The target was an acyltransferase from Oxalobacteraceae.

Target sequence: MPFSYLKFDNLFWNLFNYFQQSIIIPKFVRSWFLLMMGCNIHRKSRIASGVFLGSNKIQLAASVFININCFLDGCALISMDDGVHLGPYVKILTGSHTINPDVMRRSGESKDRFLPVYIKRGSWIGMGSIILPGVTIAEGCVVGAGSVVVHSTQSNGLYVGNPAKRIKDLPVKSNSQTDTI

Starting minibinder sequence: SEEIKKEENALFEKRKEIMNSLGASMQKTYNDKKMSFETLLSYFSIFFELVEKFEKQFDAVEARAN

Predicted structure:
């Protein structure tokens, strides 16, 4: 049987996923519904309407915001650290398949390849960006709108394009209350 | 304080455990074809009671931490 990006293919999850996306559900309530259904979501994090969740394999730390109409495929873990923000229409993919070495590319030797996605503290993913399986977005990155992130990033960078490239270092401020060596 | 942080962490874990248990119960009831309208309303009633209960507990812990 062909594998779908939608790992959670039971009717109960599908009905719930349809319901939880509704614009009539306040963000506060949605976060609790998702927790009830097995997502690991900090109570200070919010998910806007229209966000598709392929499974409950989701971990959101504090102060995460997921804007409207994002797509989280949920074939493997999607984890977002403190203060991560997704713009609208961001697509996170954790599931793919190897390429069959013959014309029937999704048949024969094609196999499932599920790799988690990590988005580290404070990173901001611009509207309409696509994050590919196995990518780690390092701390303090900004991904420009409409980018396709194929490779993991290094901290405090602006990444844009398809494939996304680092085009600028972003500043990090010193804090007088920070304990540093 | 370290005591307040431990209390808050325990509350996070308790919240997760209880809410996951509610969701598992609801899914089982649905899969067993025992989900009536009254049962569905009961699940939502319990859900909102738990939200209110936990939010009050978190507010109390946060008030002590300033």
């Amino acid at each position: 049987m062909p594998f779908s990006y939608l790992k959670f293919d039971n009717l109960f999850w599908n009905l719930f996923n349809y319901f939880q996306q509704s614009i009539i559900i306040p963000k506060f309530v949605r976060s609790w519904f998702l927790l009830m259904m097995g997502c690991n979501i900090h109570r200070k994090s919010r998910i806007a309407s229209g966000v598709f969740l392929g499974s409950n394999k989701i971990q959101l730390a504090a102060s995460v915001f997921i804007n409207i109409n994002c797509f989280l495929d949920g074939c493997a873990l999607i984890s977002m650290d403190d203060g991560v923000h997704l713009g609208p229409y961001v697509k996170i993919l954790t599931g793919s398949h190897t390429i069959n070495p013959d014309v029937m590319r999704r048949s024969g030797e094609s196999k499932d390849r599920f790799l988690p996605v990590y988005i580290k503290r404070g990173s901001w993913i611009g509207m309409g960006s696509i994050i590919l399986p196995g990518v780690t977005i390092a701390e303090g990155c900004v991904v420009g709108a409409g980018s396709v992130v194929v490779h993991s990033t290094q901290s405090n960078g602006l990444y844009v394009g398809n494939p996304a490239k680092r085009i600028k270092d972003l500043p990090v401020k010193s804090n007088s209350q920070t304990d540093t060596i | 304080s370290e005591e307040i942080k431990k209390e808050e962490n325990a509350l996070f874990e308790k919240r997760k455990e209880i809410m996951n248990s509610l969701g598992a119960s609801m899914q089982k009831t649905y899969n067993d074809k025992k989900m009536s309208f009254e049962t569905l309303l009961s699940y939502f009633s319990i859900f909102f009671e738990l939200v209110e209960k936990f939010e009050k507990q978190f507010d109390a812990v946060e008030a002590r931490a300033n």

All structures and effects on binding described here were predicted by computation, not measured.

The first step made two replacements in the starting design, T29D and V51I, and the modelled interface deteriorated sharply. Val51, on the binder's second helix, had rested against target Phe28 and Trp32, whereas Thr29, on the first helix, had no consistent partner. The variant could not be placed reliably on the target. The larger isoleucine may have crowded the aromatic rings, or aspartate may have weakened its helix. The starting design remained the reference, the best design so far and the basis for the next step.

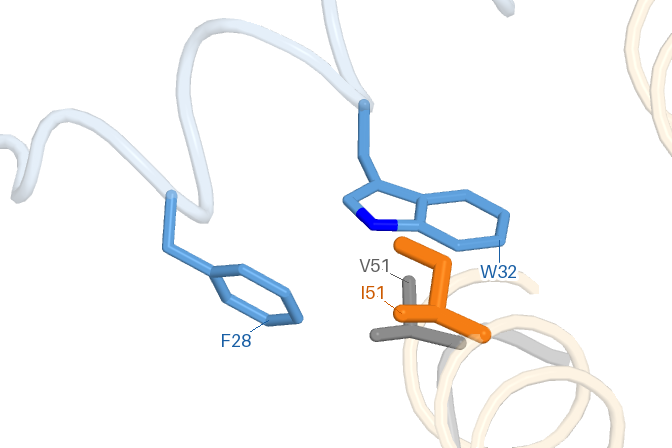
V51I beside target Phe28 and Trp32, with the variant overlaid on the earlier pose, the old side chain in gray, the new one in orange and target residues in blue. These views use one predicted model apiece and draw its polar contacts as dashes; only those that persist from model to model count as bonds in the text.

With F47V, in the second helix, the modelled interface deteriorated. Binder Phe47 had spanned target Val29, Trp32, Phe33 and Met36, but valine reached only Phe33 and Met36. Although contacts also shifted elsewhere, the likeliest explanation was that a small side chain left this hydrophobic patch partly uncovered. Phe47 was retained.

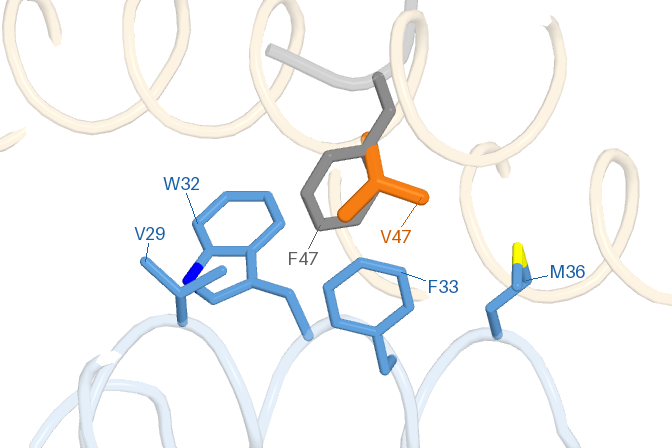
F47V among target Val29, Trp32, Phe33 and Met36.

The next step paired M26I with Q27A in the first helix, and the modelled interface improved. Binder Ile26 preserved methionine's contact with target Phe12 and also reached target Met36, while Ala27 touched Phe12 as glutamine had. Broader nonpolar packing or alanine's preference for helices could have helped, but their effects were not separated. Both replacements entered the reference.

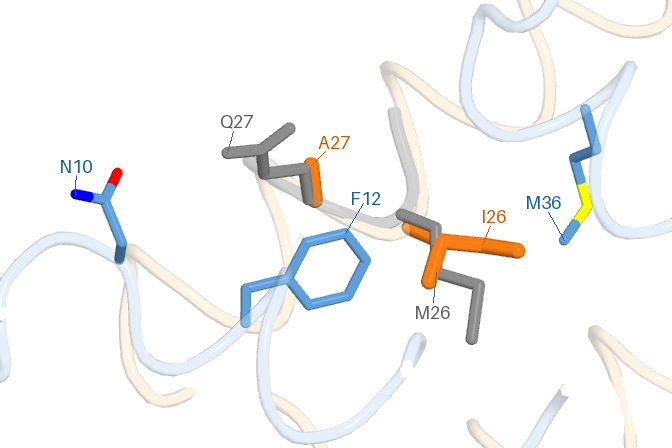
M26I and Q27A with target Asn10, Phe12 and Met36.

F47I followed, and the modelled interface deteriorated severely. Where the binder's phenylalanine had covered target Val29, Trp32, Phe33 and Met36, the isoleucine variant gave no dependable binding arrangement. Together with the valine result, this suggested that hydrophobicity alone was insufficient: the site seemed to need a broad ring more than a compact, branched side chain. The reference stood.

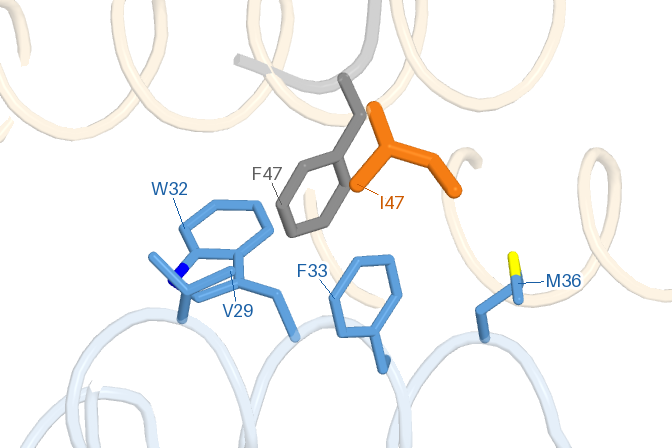
F47I shown with target Val29, Trp32, Phe33 and Met36.

Y30L, in the first helix, caused a large deterioration of the modelled interface. Binder Tyr30 had lain against target Phe12 and Leu15, and leucine kept only Phe12. On the other helix, binder Phe44 also lost hold of target Phe19 and Phe33. The longer aromatic side chain probably helped seat this whole end of the binder, and it stayed in place.

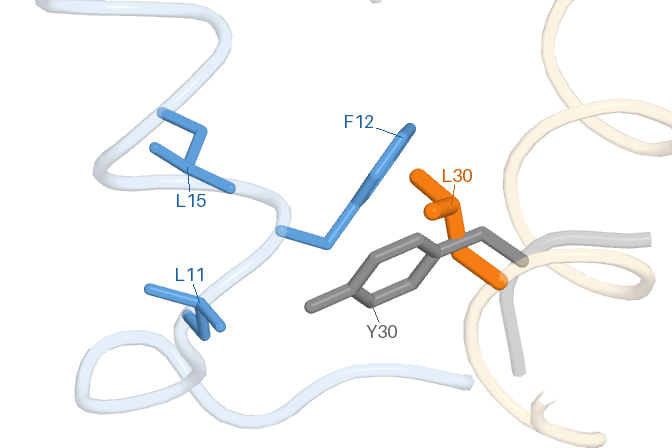
Y30L near target Leu11, Phe12 and Leu15.

When L22I and F54L were introduced together, the modelled interface deteriorated. Each position kept its partner, Ile22 meeting target Met36 and Leu54 meeting target Trp32, and binder Glu55 gained a hydrogen bond to Trp32. However, binder Ala27, Tyr30 and Phe44 parted from target Phe12, Leu15 and Phe19, respectively. Altered side-chain shapes may have shifted the helices enough to loosen distant packing, although neither replacement could be blamed individually. Neither was kept.

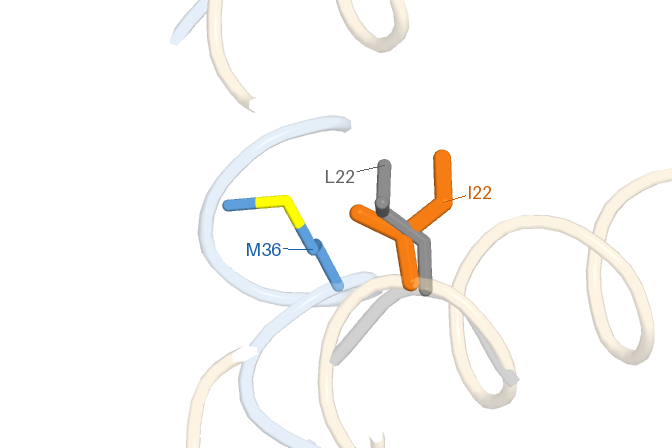
L22I next to target Met36, with the old binder superimposed on the new pose.

After G23R, in the first helix, the modelled interface deteriorated greatly. Binder Gly23 had only grazed target Met36 and Met37, and with arginine the model found no convincing placement. Sparse contact at a glycine need not mean spare room: the helix probably passed too close to these nonpolar residues to admit a long, charged side chain. Glycine remained.

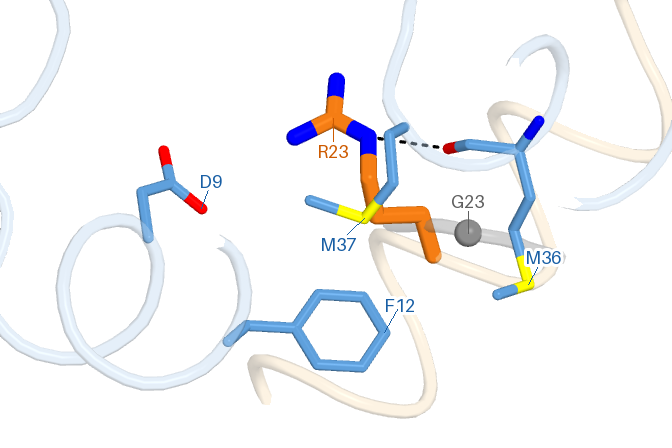
G23R with target Asp9, Phe12, Met36 and Met37.

The replacement F58Y, in the second helix, made the modelled interface deteriorate markedly. Binder Phe58 had leaned on target Arg43, and tyrosine touched Trp32 as well. Binder Phe12 and Lys16 also gained contacts, but binder Arg15 lost its packing against target Leu35 and Arg43 and its hydrogen bond to the Ile41 backbone. Accommodating the hydroxyl apparently disturbed Arg15 at a cost the new contacts did not repay, and the variant was dropped.

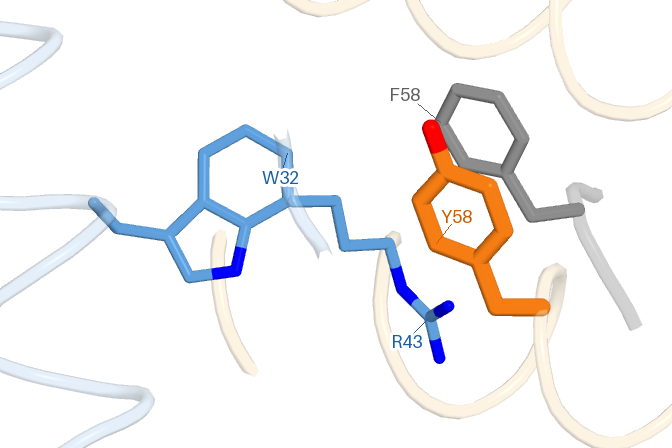
F58Y alongside target Trp32 and Arg43.

With A27H, the modelled interface improved. Binder residue 27 lay against target Phe12 both before and after, so the contacts alone did not explain the gain. Histidine may have offered that aromatic ring more surface than alanine's methyl group could. His27 joined Ile26 in the reference.

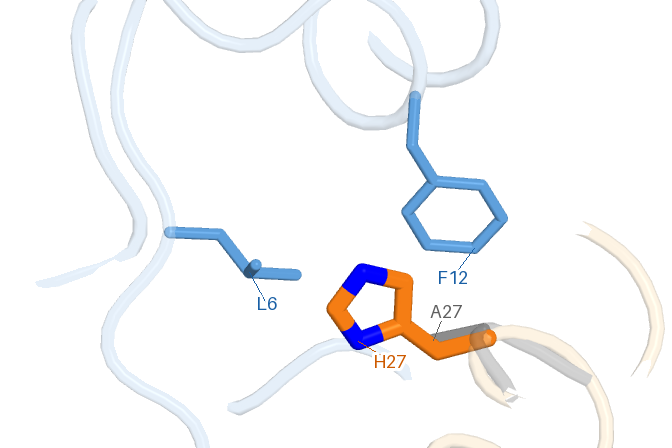
A27H near target Leu6 and Phe12.

Combining F12Y and I26F in the first helix left the modelled interface essentially unchanged. Binder Tyr12 maintained the packing against target His42 and Arg43 and added a hydrogen bond to His42. Binder Phe26 still met target Phe12 and Met37 but lacked isoleucine's contact with Met36. A gain and a loss may have cancelled, or both may have mattered little. The pair was not adopted.

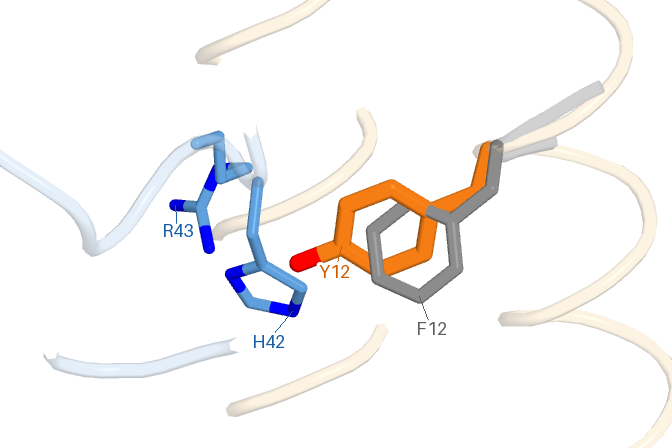
F12Y beside target His42 and Arg43.

N20R and Y30F came next, both in the first helix, and the modelled interface deteriorated. Binder Asn20 had touched target Phe3; arginine instead lay along Leu35 and Gly38, hydrogen bonding to Asn40 and to the backbone of Leu35 and Cys39. Binder Phe30 kept target Phe12 and Leu15 and added Leu11. Despite these and other gains, including a salt bridge from binder Glu8 to target Arg43, binder Arg15 lost the same interactions as it had with F58Y. That recurring loss was a plausible cause, though removal of the Tyr30 hydroxyl could also have contributed. The reference was unchanged.

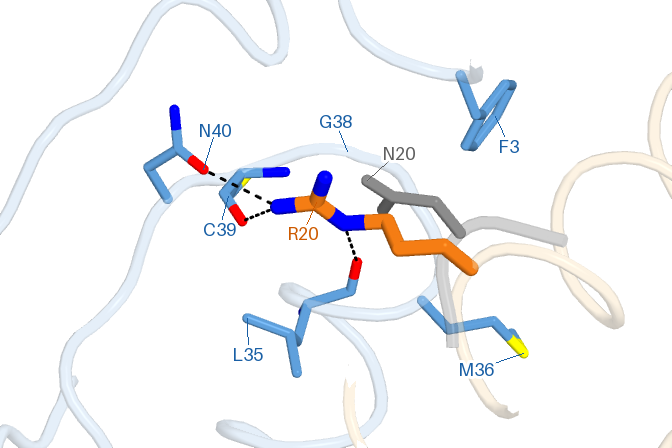
N20R among target Phe3, Leu35, Met36, Gly38, Cys39 and Asn40.

A step joining A24E to Y30L produced a steep deterioration of the modelled interface. Binder residue 24 exchanged target Phe3 for Tyr5, and binder His27 gained a hydrogen bond to target Asp9. Leu30 again fell short of target Leu15, while binder Phe44 again lost target Phe19. Since Y30L had been very damaging alone, it could have accounted for this result, leaving the effect of Glu24 uncertain. Both were discarded.

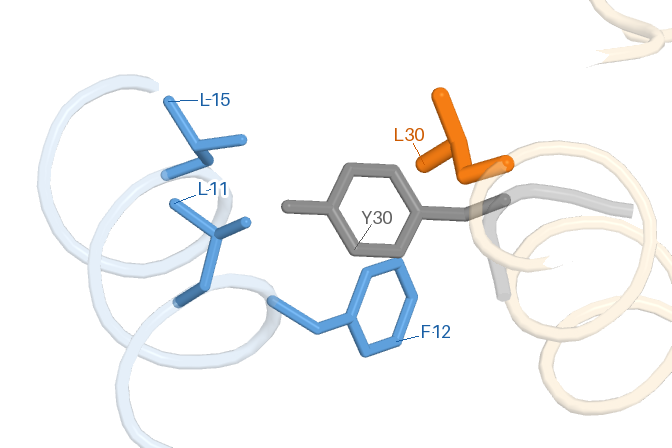
Y30L shown with target Leu11, Phe12 and Leu15.

Under F12M and K16E, the modelled interface held roughly steady. Methionine at binder position 12 met target His42 and Arg43 as phenylalanine had, suggesting that a ring was not essential there. One turn along the first helix, Lys16 had rested on target Leu35, whereas glutamate merely brushed Phe3, Leu35 and Asn40. The charge reversal seemed tolerated in this pairing, but neither replacement was carried forward.

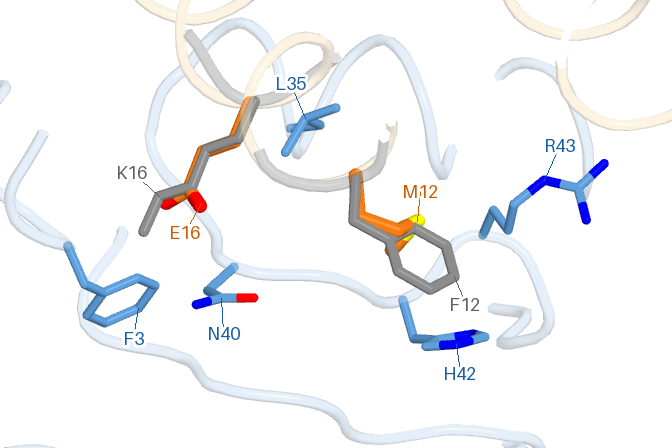
F12M and K16E with target Phe3, Leu35, Asn40, His42 and Arg43.

F12Y was then combined with V61I, and the modelled interface improved. Binder Tyr12 again added a hydrogen bond to target His42 while staying against His42 and Arg43. Position 61, in the second helix, had no lasting target contact with either side chain. The hydrogen bond was the visible gain, but F12Y had brought no net benefit alongside I26F, and an indirect contribution from Ile61 could not be excluded. Both passed into the reference.

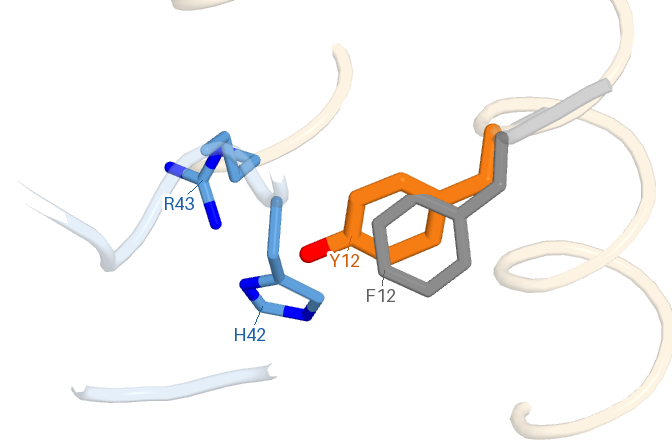
F12Y shown with target His42 and Arg43.

With F54Y and F58H in the second helix, the modelled interface deteriorated strongly. Tyr54 still met target Trp32, and His58 still met target Arg43. Binder Lys16 and Glu55 gained interactions, but binder Tyr12 lost its hydrogen bond to target His42 and its contact with Arg43, and binder Ile26 separated from target Met37. The more polar rings may have changed how the binder sat, though their individual roles were unresolved. The reference was retained.

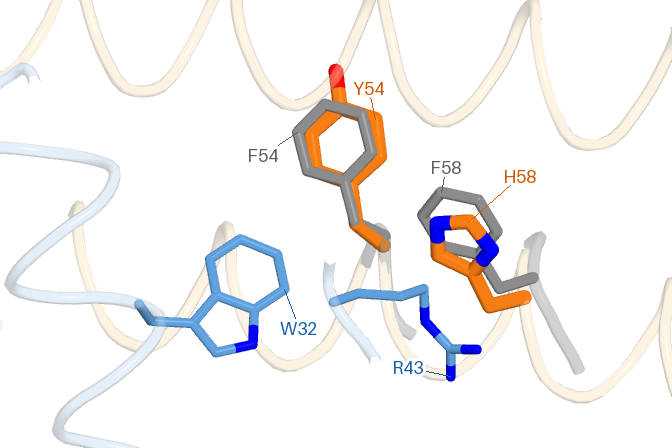
F58H and F54Y beside target Trp32 and Arg43.

The best design overall carried F12Y, M26I, Q27H and V61I relative to the start, and its modelled interface was greatly improved and confidently predicted.

Final sequence: SEEIKKEENALYEKRKEIMNSLGASIHKTYNDKKMSFETLLSYFSIFFELVEKFEKQFDAIEARAN

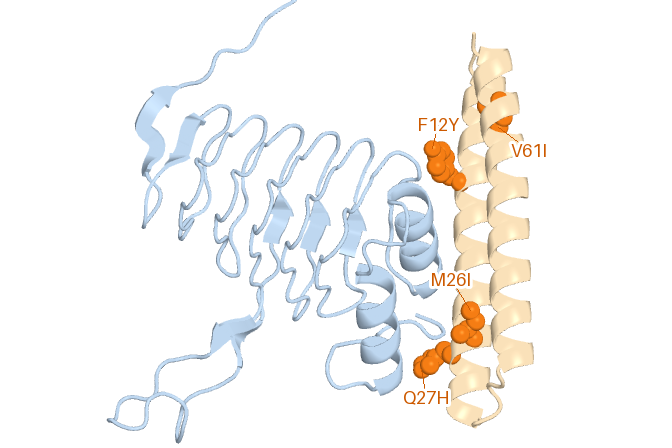
The whole final complex, with the target in pale blue, the binder in pale orange and side chains that differ from the start as orange spheres.

The predictions favored a binder that covered the target's hydrophobic helical surface with closely fitted nonpolar side chains. Binder Met19, Leu22, Phe47, Phe48, Val51 and Phe54 enclosed the region around target Val29, Trp32 and Met36, with phenylalanine preferred over valine or isoleucine at 47. Around target Phe12, the favored combination was Ile26, His27 and an aromatic residue at 30, supported by binder Phe44 against target Phe19 and Phe33.

At the target's polar loop, the models favored binder Arg15 bonding to the Ile41 backbone, Tyr12 bonding to His42, Phe58 lying against Arg43, and the acidic Glu55 and Glu62 forming salt bridges to Arg43, with Glu62 also reaching Lys44. They argued against smaller aliphatic residues at 30 and 47, a bulky charged residue at 23, more polar rings at 58, and new contacts that came at the expense of Arg15.